Client: My target is the DNA translocase FtsK from Salinispora, possibly just one domain of it: MNHQPIPQDERHLLSAAAELVVDSQFGSTAMLQRKLCIGFATAAWLMDTLHEMGVVGPAVDGARDVLMRPADLLHLYATLTSR

My starting design is a 70-residue minibinder: SVEKEIKEIEKLLEEAKKLGATDKERQRVKMEYFEIIKSVEDEKEKERMLKELKGYLKIVLKRAKKRKNQ

Co-folded model of the target and the binder:
């Protein structure tokens, strides 16, 4: 059970979250909850994962700066689908 | 409280305007604020989301200060 890879259905959710965050340039769990129809725990996990991947910065009172530009999304999708 | 968070966001939004936050940045905050106020029924969730929006405003202020100190 240690260090399981991201499951297939969570990879699709992660890809959608990355797209929303990068397109809007707005790193917000509240936005993810509304747009993806998910609870806070799932949105928080998505944001933590995006931080580990370098898509967003560290949290400031829960919000995060967005480090990845829209032009970089295609490369990110290739990384997500290979895992 | 929700009321406290609302007052703080309004204050920070005015400060962001004075420091030269872009129209896009300020509009994003206003849109998200409106969505939270209109759509979120649970008071504890509303407060958490407003605190997060306040965090985003701090990021916007930091960006604006950096641009000025170019």

How does it sit on the target?

Consultant: All structures and binding effects here are computed predictions, not measurements. The binder uses its second and third helices. On helix 2, R28 and E32 rest against target F26, while E32 forms a salt bridge with target R34 and E35 leans on that same arginine.

On helix 3, R48 reaches target T29, Q33 and F40, M49 touches target A30, and E52 hydrogen-bonds to target S28, T29 and A30. Binder L53 and Y56 also meet target F26. Further along, binder K58, I59 and R63 line the target loop from V60 to D65. Each variant is compared with the template, meaning the best design so far.

Client: Is it true that K58R would leave binding unaffected?

Consultant: No, binding is predicted to drop. Binder K58 lies against target V60 and forms a salt bridge with target D61. Arginine keeps the charge but only grazes D61, suggesting that its longer, broader side chain fits this loop less well.

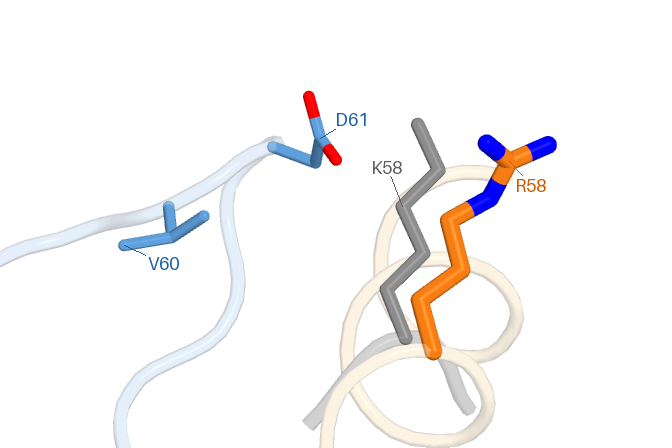
K58R beside target V60 and D61, with the old side chain gray, the new one orange and target residues blue. Dashes in these pictures mark polar contacts in a single prediction; the discussion ignores those that don't recur across predictions.

Client: For my report, what is the expected effect of E52S?

Consultant: It is expected to diminish binding greatly. Binder E52 hydrogen-bonds to target S28 and T29 and to the backbone of T29 and A30. The variant has no reliable pose. Serine is probably too short to reach these partners, and it lacks the carboxylate that suits backbone amides.

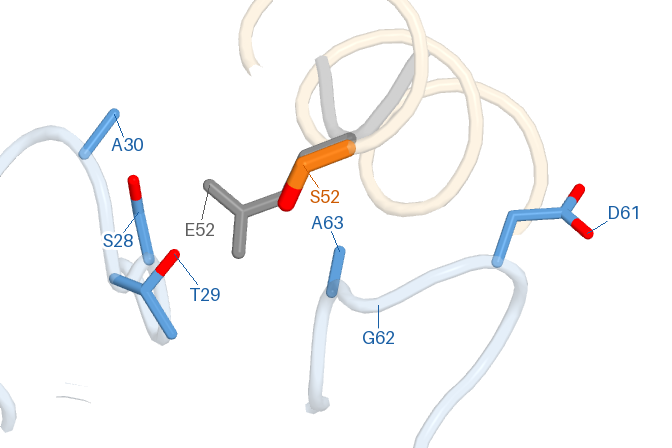
E52S laid onto the template's pose, with target S28, T29 and A30.

Client: I need a binder at least as good as the template. Does G55F clear that bar?

Consultant: No, it is predicted to fall far short. Binder G55 only brushes target V60, D61 and A63, and with phenylalanine no convincing complex emerges. Having no side chain probably lets the helix approach this loop, leaving little room for a ring.

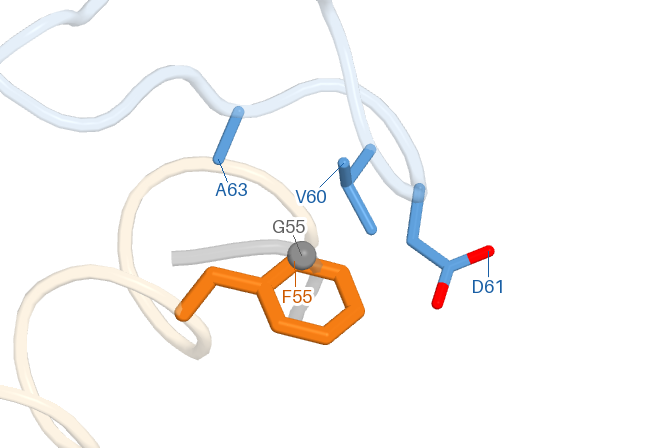
G55F with target V60, D61 and A63.

Client: Would E32D leave binding unchanged?

Consultant: No, predicted binding drops sharply. Binder E32 both touches target F26 and pairs with target R34, whereas the aspartate variant cannot be placed with confidence. The charge is the same, so the missing methylene, and with it reach, likely matters.

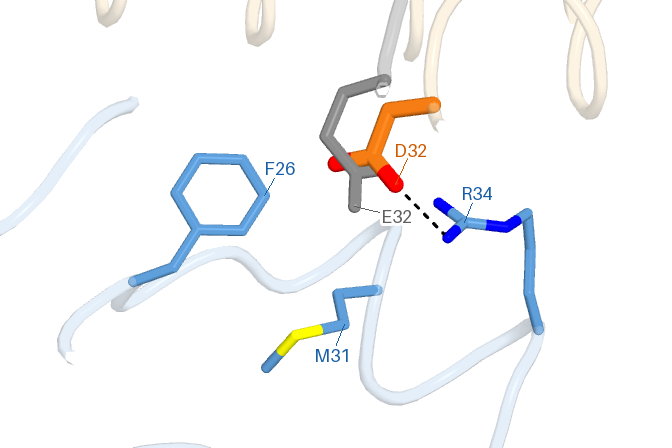
E32D with target F26, M31 and R34.

Client: What should I expect from I59K?

Consultant: Weaker predicted binding. Binder I59 nestles against target V60, A63, R64 and D65. Lysine gains a salt bridge to D65 but keeps the close packing only with A63. Although hydrogen bonds appear elsewhere, the gains seem not to repay the loss of a branched, nonpolar fit.

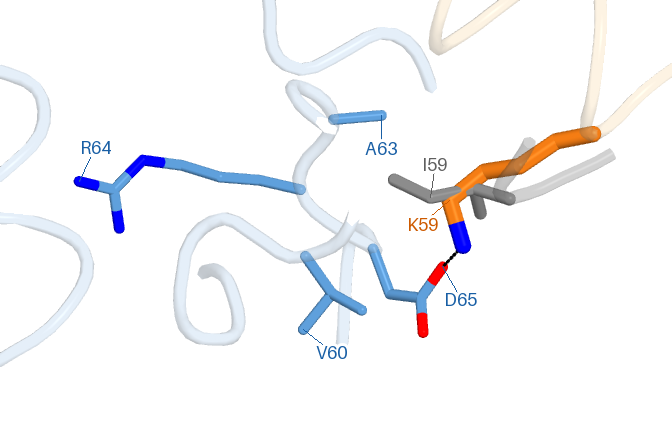
I59K with target V60, A63, R64 and D65.

Client: Does K51E at least match the template?

Consultant: Yes, it is predicted to surpass it, so K51E is carried forward. Binder position 51, on helix 3, makes only glancing contact with target D61 as either lysine or glutamate. The contacts do not explain the gain, particularly as it puts an acid near another acid.

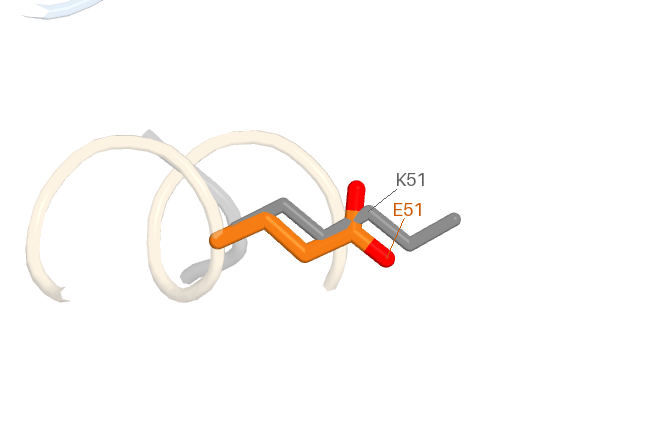
K51E, with no target residue close enough to be drawn.

Client: Is it true that V60I in the binder would make no difference?

Consultant: No, modelled binding drops steeply. Neither residue holds a lasting contact with the target from this helix 3 position, yet binder K58 and I59 both lose touch with the target's own V60. The extra bulk may shift the helix, though that is only an inference.

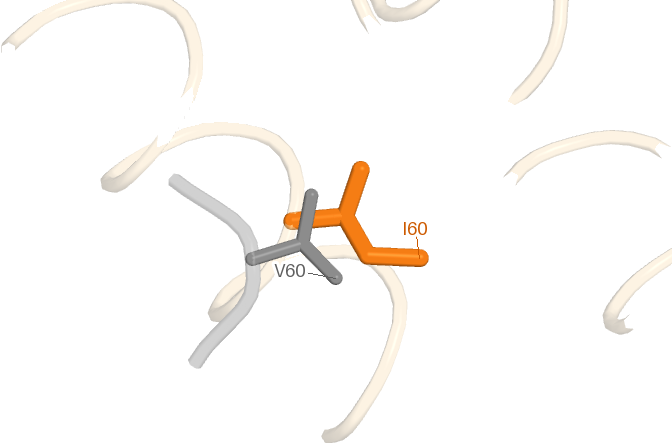
Binder V60I, with no target residue close enough to be drawn.

Client: In short, what is the expected effect of I59R?

Consultant: It is expected to diminish binding greatly. Arginine keeps most of the isoleucine's contacts, adding a salt bridge to target D65 and a hydrogen bond to the target A63 backbone. Like lysine, however, it gives up target V60, which suggests that nonpolar contact there is worth more than added charge.

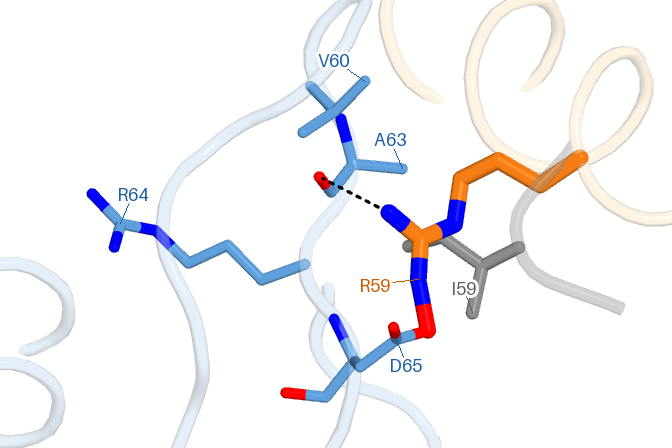
I59R with target V60, A63, R64 and D65.

Client: Does R63P clear the bar set by the template?

Consultant: No, the prediction puts it far below. Binder R63 forms a salt bridge with target D65, and the variant yields no trustworthy pose. Proline removes the charge and also tends to break helices, so either effect could be responsible.

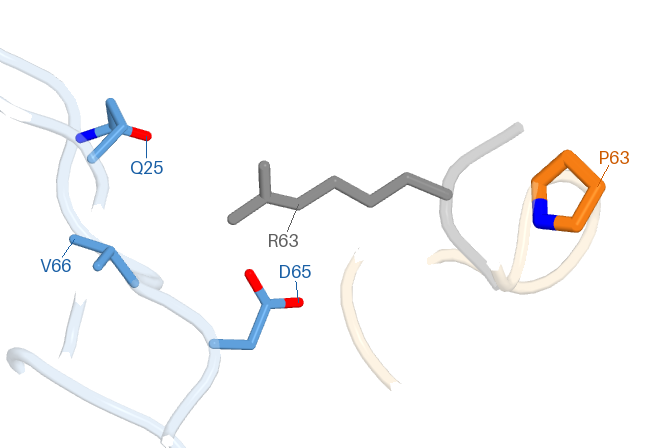
R63P laid onto the template's pose, with target Q25, D65 and V66.

Client: Would binding be unaffected by R48Y?

Consultant: No, it is predicted to fall a long way. Binder R48 hydrogen-bonds to target T29 and Q33 while lying against target F40. Tyrosine retains only the F40 contact. New contacts on helix 2 apparently cannot make up for the missing hydrogen bonds.

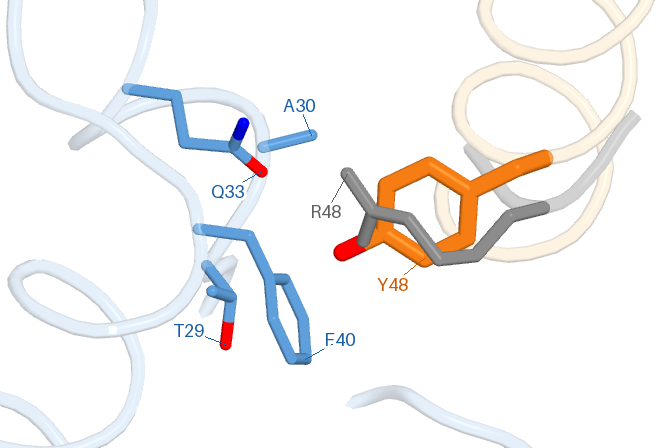
R48Y with target T29, Q33 and F40.

Client: What effect should I report for R28E?

Consultant: A large expected loss of binding. Binder R28 rests on target F26, whereas glutamate moves to target S24, and helix 3 loses some packing against the target loop. Arginine's long chain and flat, positive tip probably suit the aromatic ring better than an acid does.

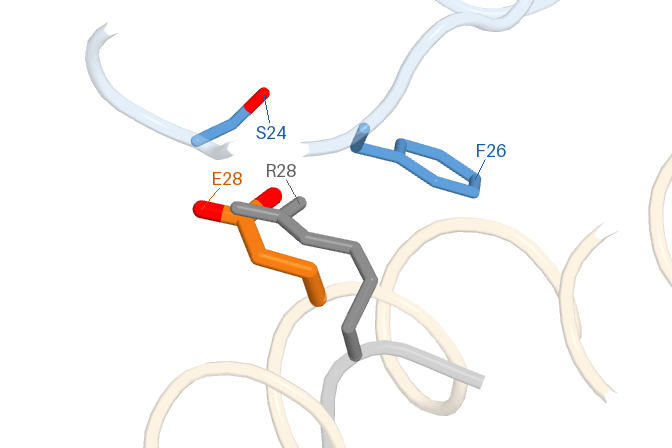
R28E with target S24 and F26.

Client: Is E52R at least as good as the template?

Consultant: No, it is predicted to be far worse, with no dependable pose. Glutamate accepts hydrogen bonds around target S28, T29 and A30, where a target helix begins. Arginine is a bulky, positive donor. Together with the serine result, this suggests the site needs an acceptor with enough reach.

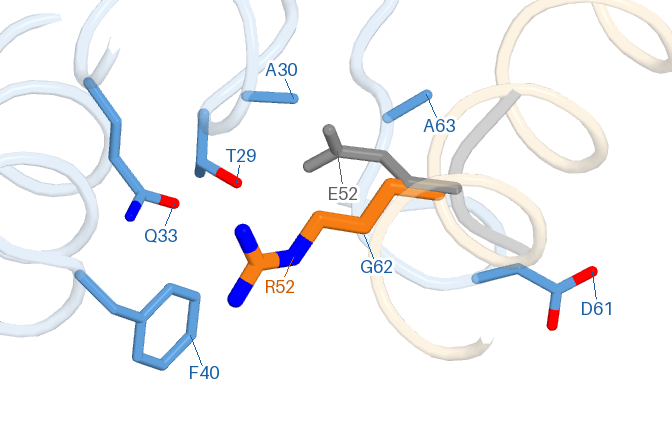
E52R laid onto the template's pose, with target T29, A30, G62 and A63.

Client: Is it true that R28Y would leave binding as it is?

Consultant: No, computed binding drops heavily. Tyrosine keeps the arginine's contact with target F26 and adds target S24, but binder K58 and I59 come away from target V60. Touching F26 seems insufficient if the other side of the interface loosens.

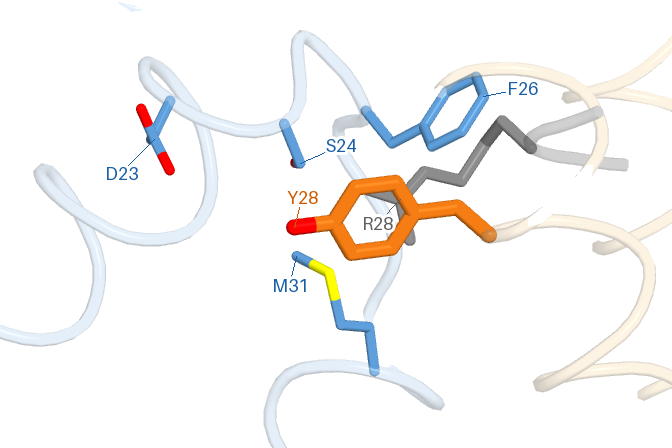
R28Y with target S24 and F26.

Client: What is E35D expected to do?

Consultant: It is expected to weaken binding substantially. Binder E35 lies along target R34, and aspartate trades that packing for a salt bridge. Meanwhile binder R48 loses its hydrogen bond to target T29, and binder K58 leaves target V60. The shorter acid may pull the binder slightly out of position.

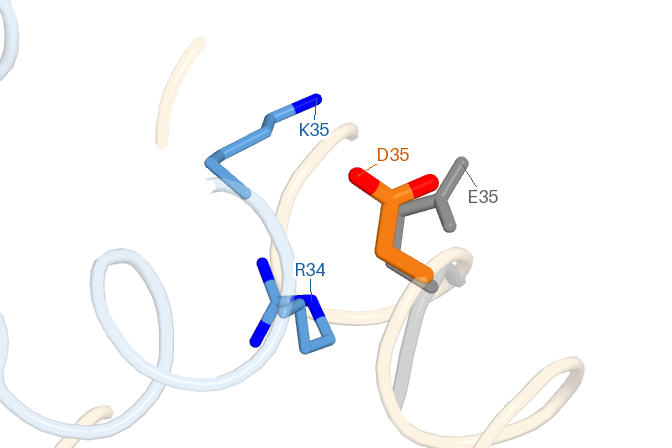
E35D with target R34 and K35.

Client: Does E32Y measure up to the template?

Consultant: No, it is predicted to miss by a wide margin, and its placement is uncertain. A ring might in principle replace glutamate's packing on target F26, but it cannot form the salt bridge to target R34. Taken with E32D, this points to a need for both charge and length.

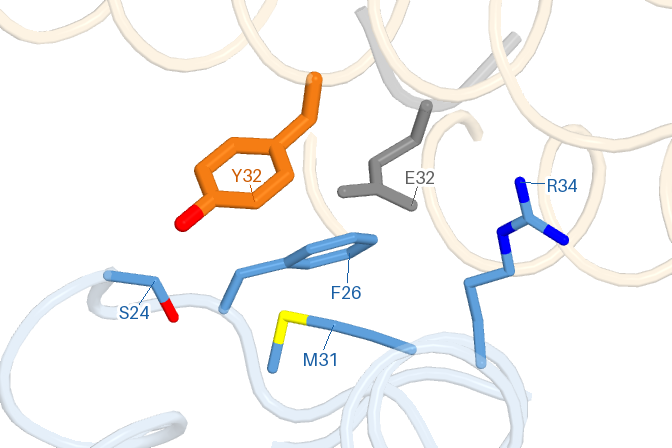
E32Y with target F26, M31 and R34.

Client: Would K24R leave binding unaffected?

Consultant: No, binding is predicted to rise, and K24R joins K51E in the template. At this helix 2 position, neither lysine nor arginine makes a persistent target contact in this comparison, so the contacts leave the improvement unexplained.

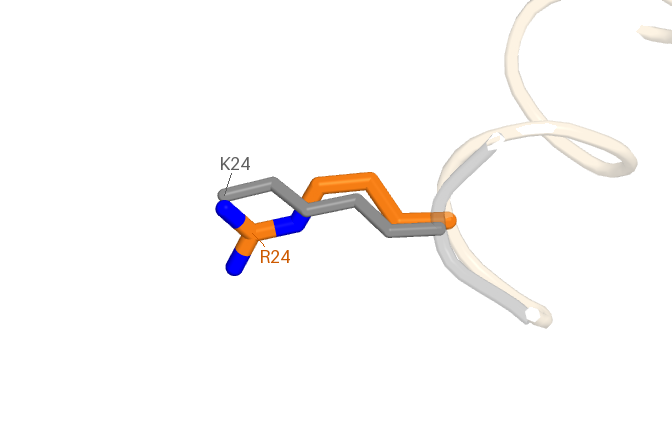
K24R, with no target residue close enough to be drawn.

Client: What is the short answer on M49Q?

Consultant: It is expected to enhance binding, and it is carried forward. Binder M49 touches target A30. Glutamine preserves that contact and adds a hydrogen bond to target R34. Its similar size and polar amide probably suit a spot beside a charged target residue.

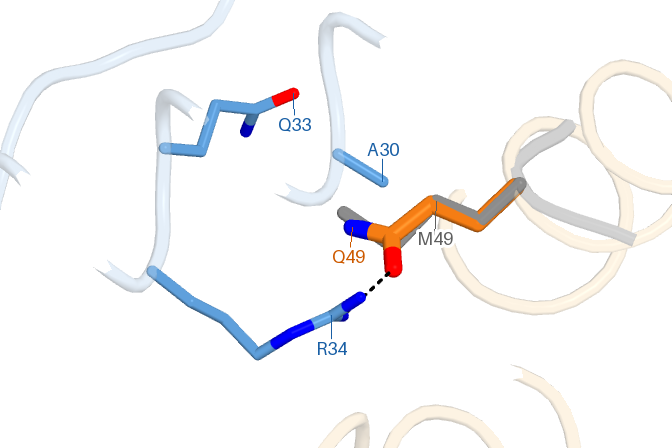
M49Q with target A30, Q33 and R34.

Client: Does R28I clear the bar of this template?

Consultant: No, it is predicted to fall well short. Isoleucine touches target F26, as arginine does, and also target S24. Despite other new contacts, binder R48 and E52 each lose a hydrogen bond to target T29, and binder K58 leaves target V60. Like the other replacements here, it seems to unsettle helix 3.

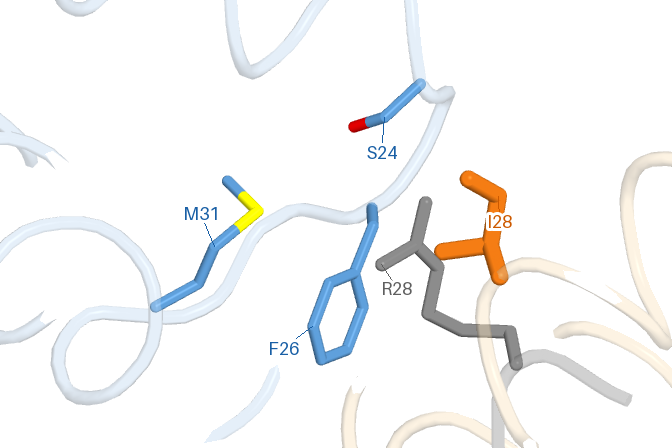
R28I with target S24, F26 and M31.

Client: Is it true that R48K would have no effect?

Consultant: No, predicted binding drops markedly. Lysine sustains none of the arginine's contacts with target T29, Q33 and F40. Positive charge alone appears inadequate, probably because arginine's flat guanidinium group can donate several hydrogen bonds while lying against a ring.

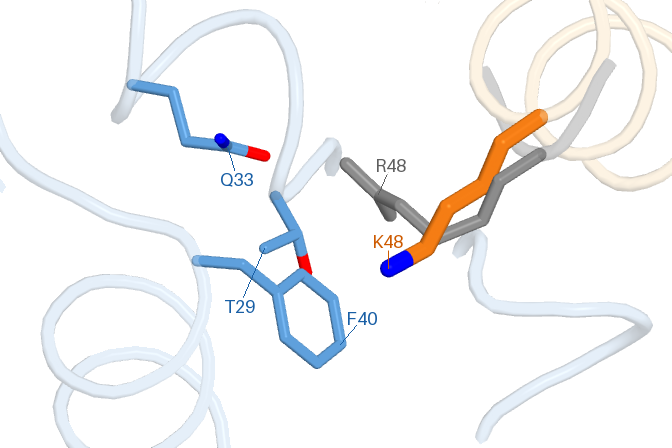
R48K with target T29, Q33 and F40.

Client: Which design is best overall?

Consultant: The one carrying K24R/M49Q/K51E, which has a confidently modelled interface and is predicted to bind far better than the start: SVEKEIKEIEKLLEEAKKLGATDRERQRVKMEYFEIIKSVEDEKEKERQLEELKGYLKIVLKRAKKRKNQ

In this complex, binder R24 hydrogen-bonds to the backbone of target D23, a possible reason for its benefit. Binder E51 sits near the like charge of target D61, so its advantage remains unexplained.

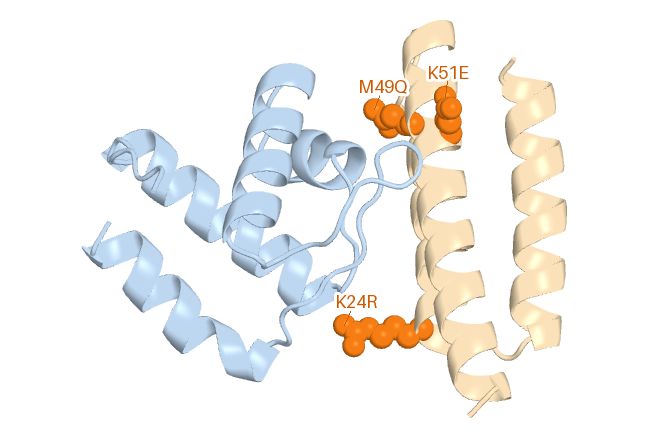
The whole final complex, with the target pale blue, the binder pale orange and the side chains of K24R/M49Q/K51E as orange spheres.

Client: So what does this target want from a binder?

Consultant: The predictions favor glutamate at binder position 52 to accept hydrogen bonds from target S28 through A30, and arginine at 48 for target T29, Q33 and F40. Around target F26 and R34, they favor binder R28, full-length glutamates at 32 and 35, and a hydrogen-bonding glutamine at 49. Along the target loop from V60 to D65, they favor a tiny binder G55, lysine at 58, nonpolar I59 and positive R63. Binder R24 and E51 are also preferred, for less certain reasons.

They argue against shortening the interface acids, adding bulk at binder position 55 or 60, putting positive charge at 59, and placing proline at 63. Even replacements that keep the charge can cost predicted binding, and a new salt bridge is no assurance of a gain when existing packing or hydrogen bonds are lost.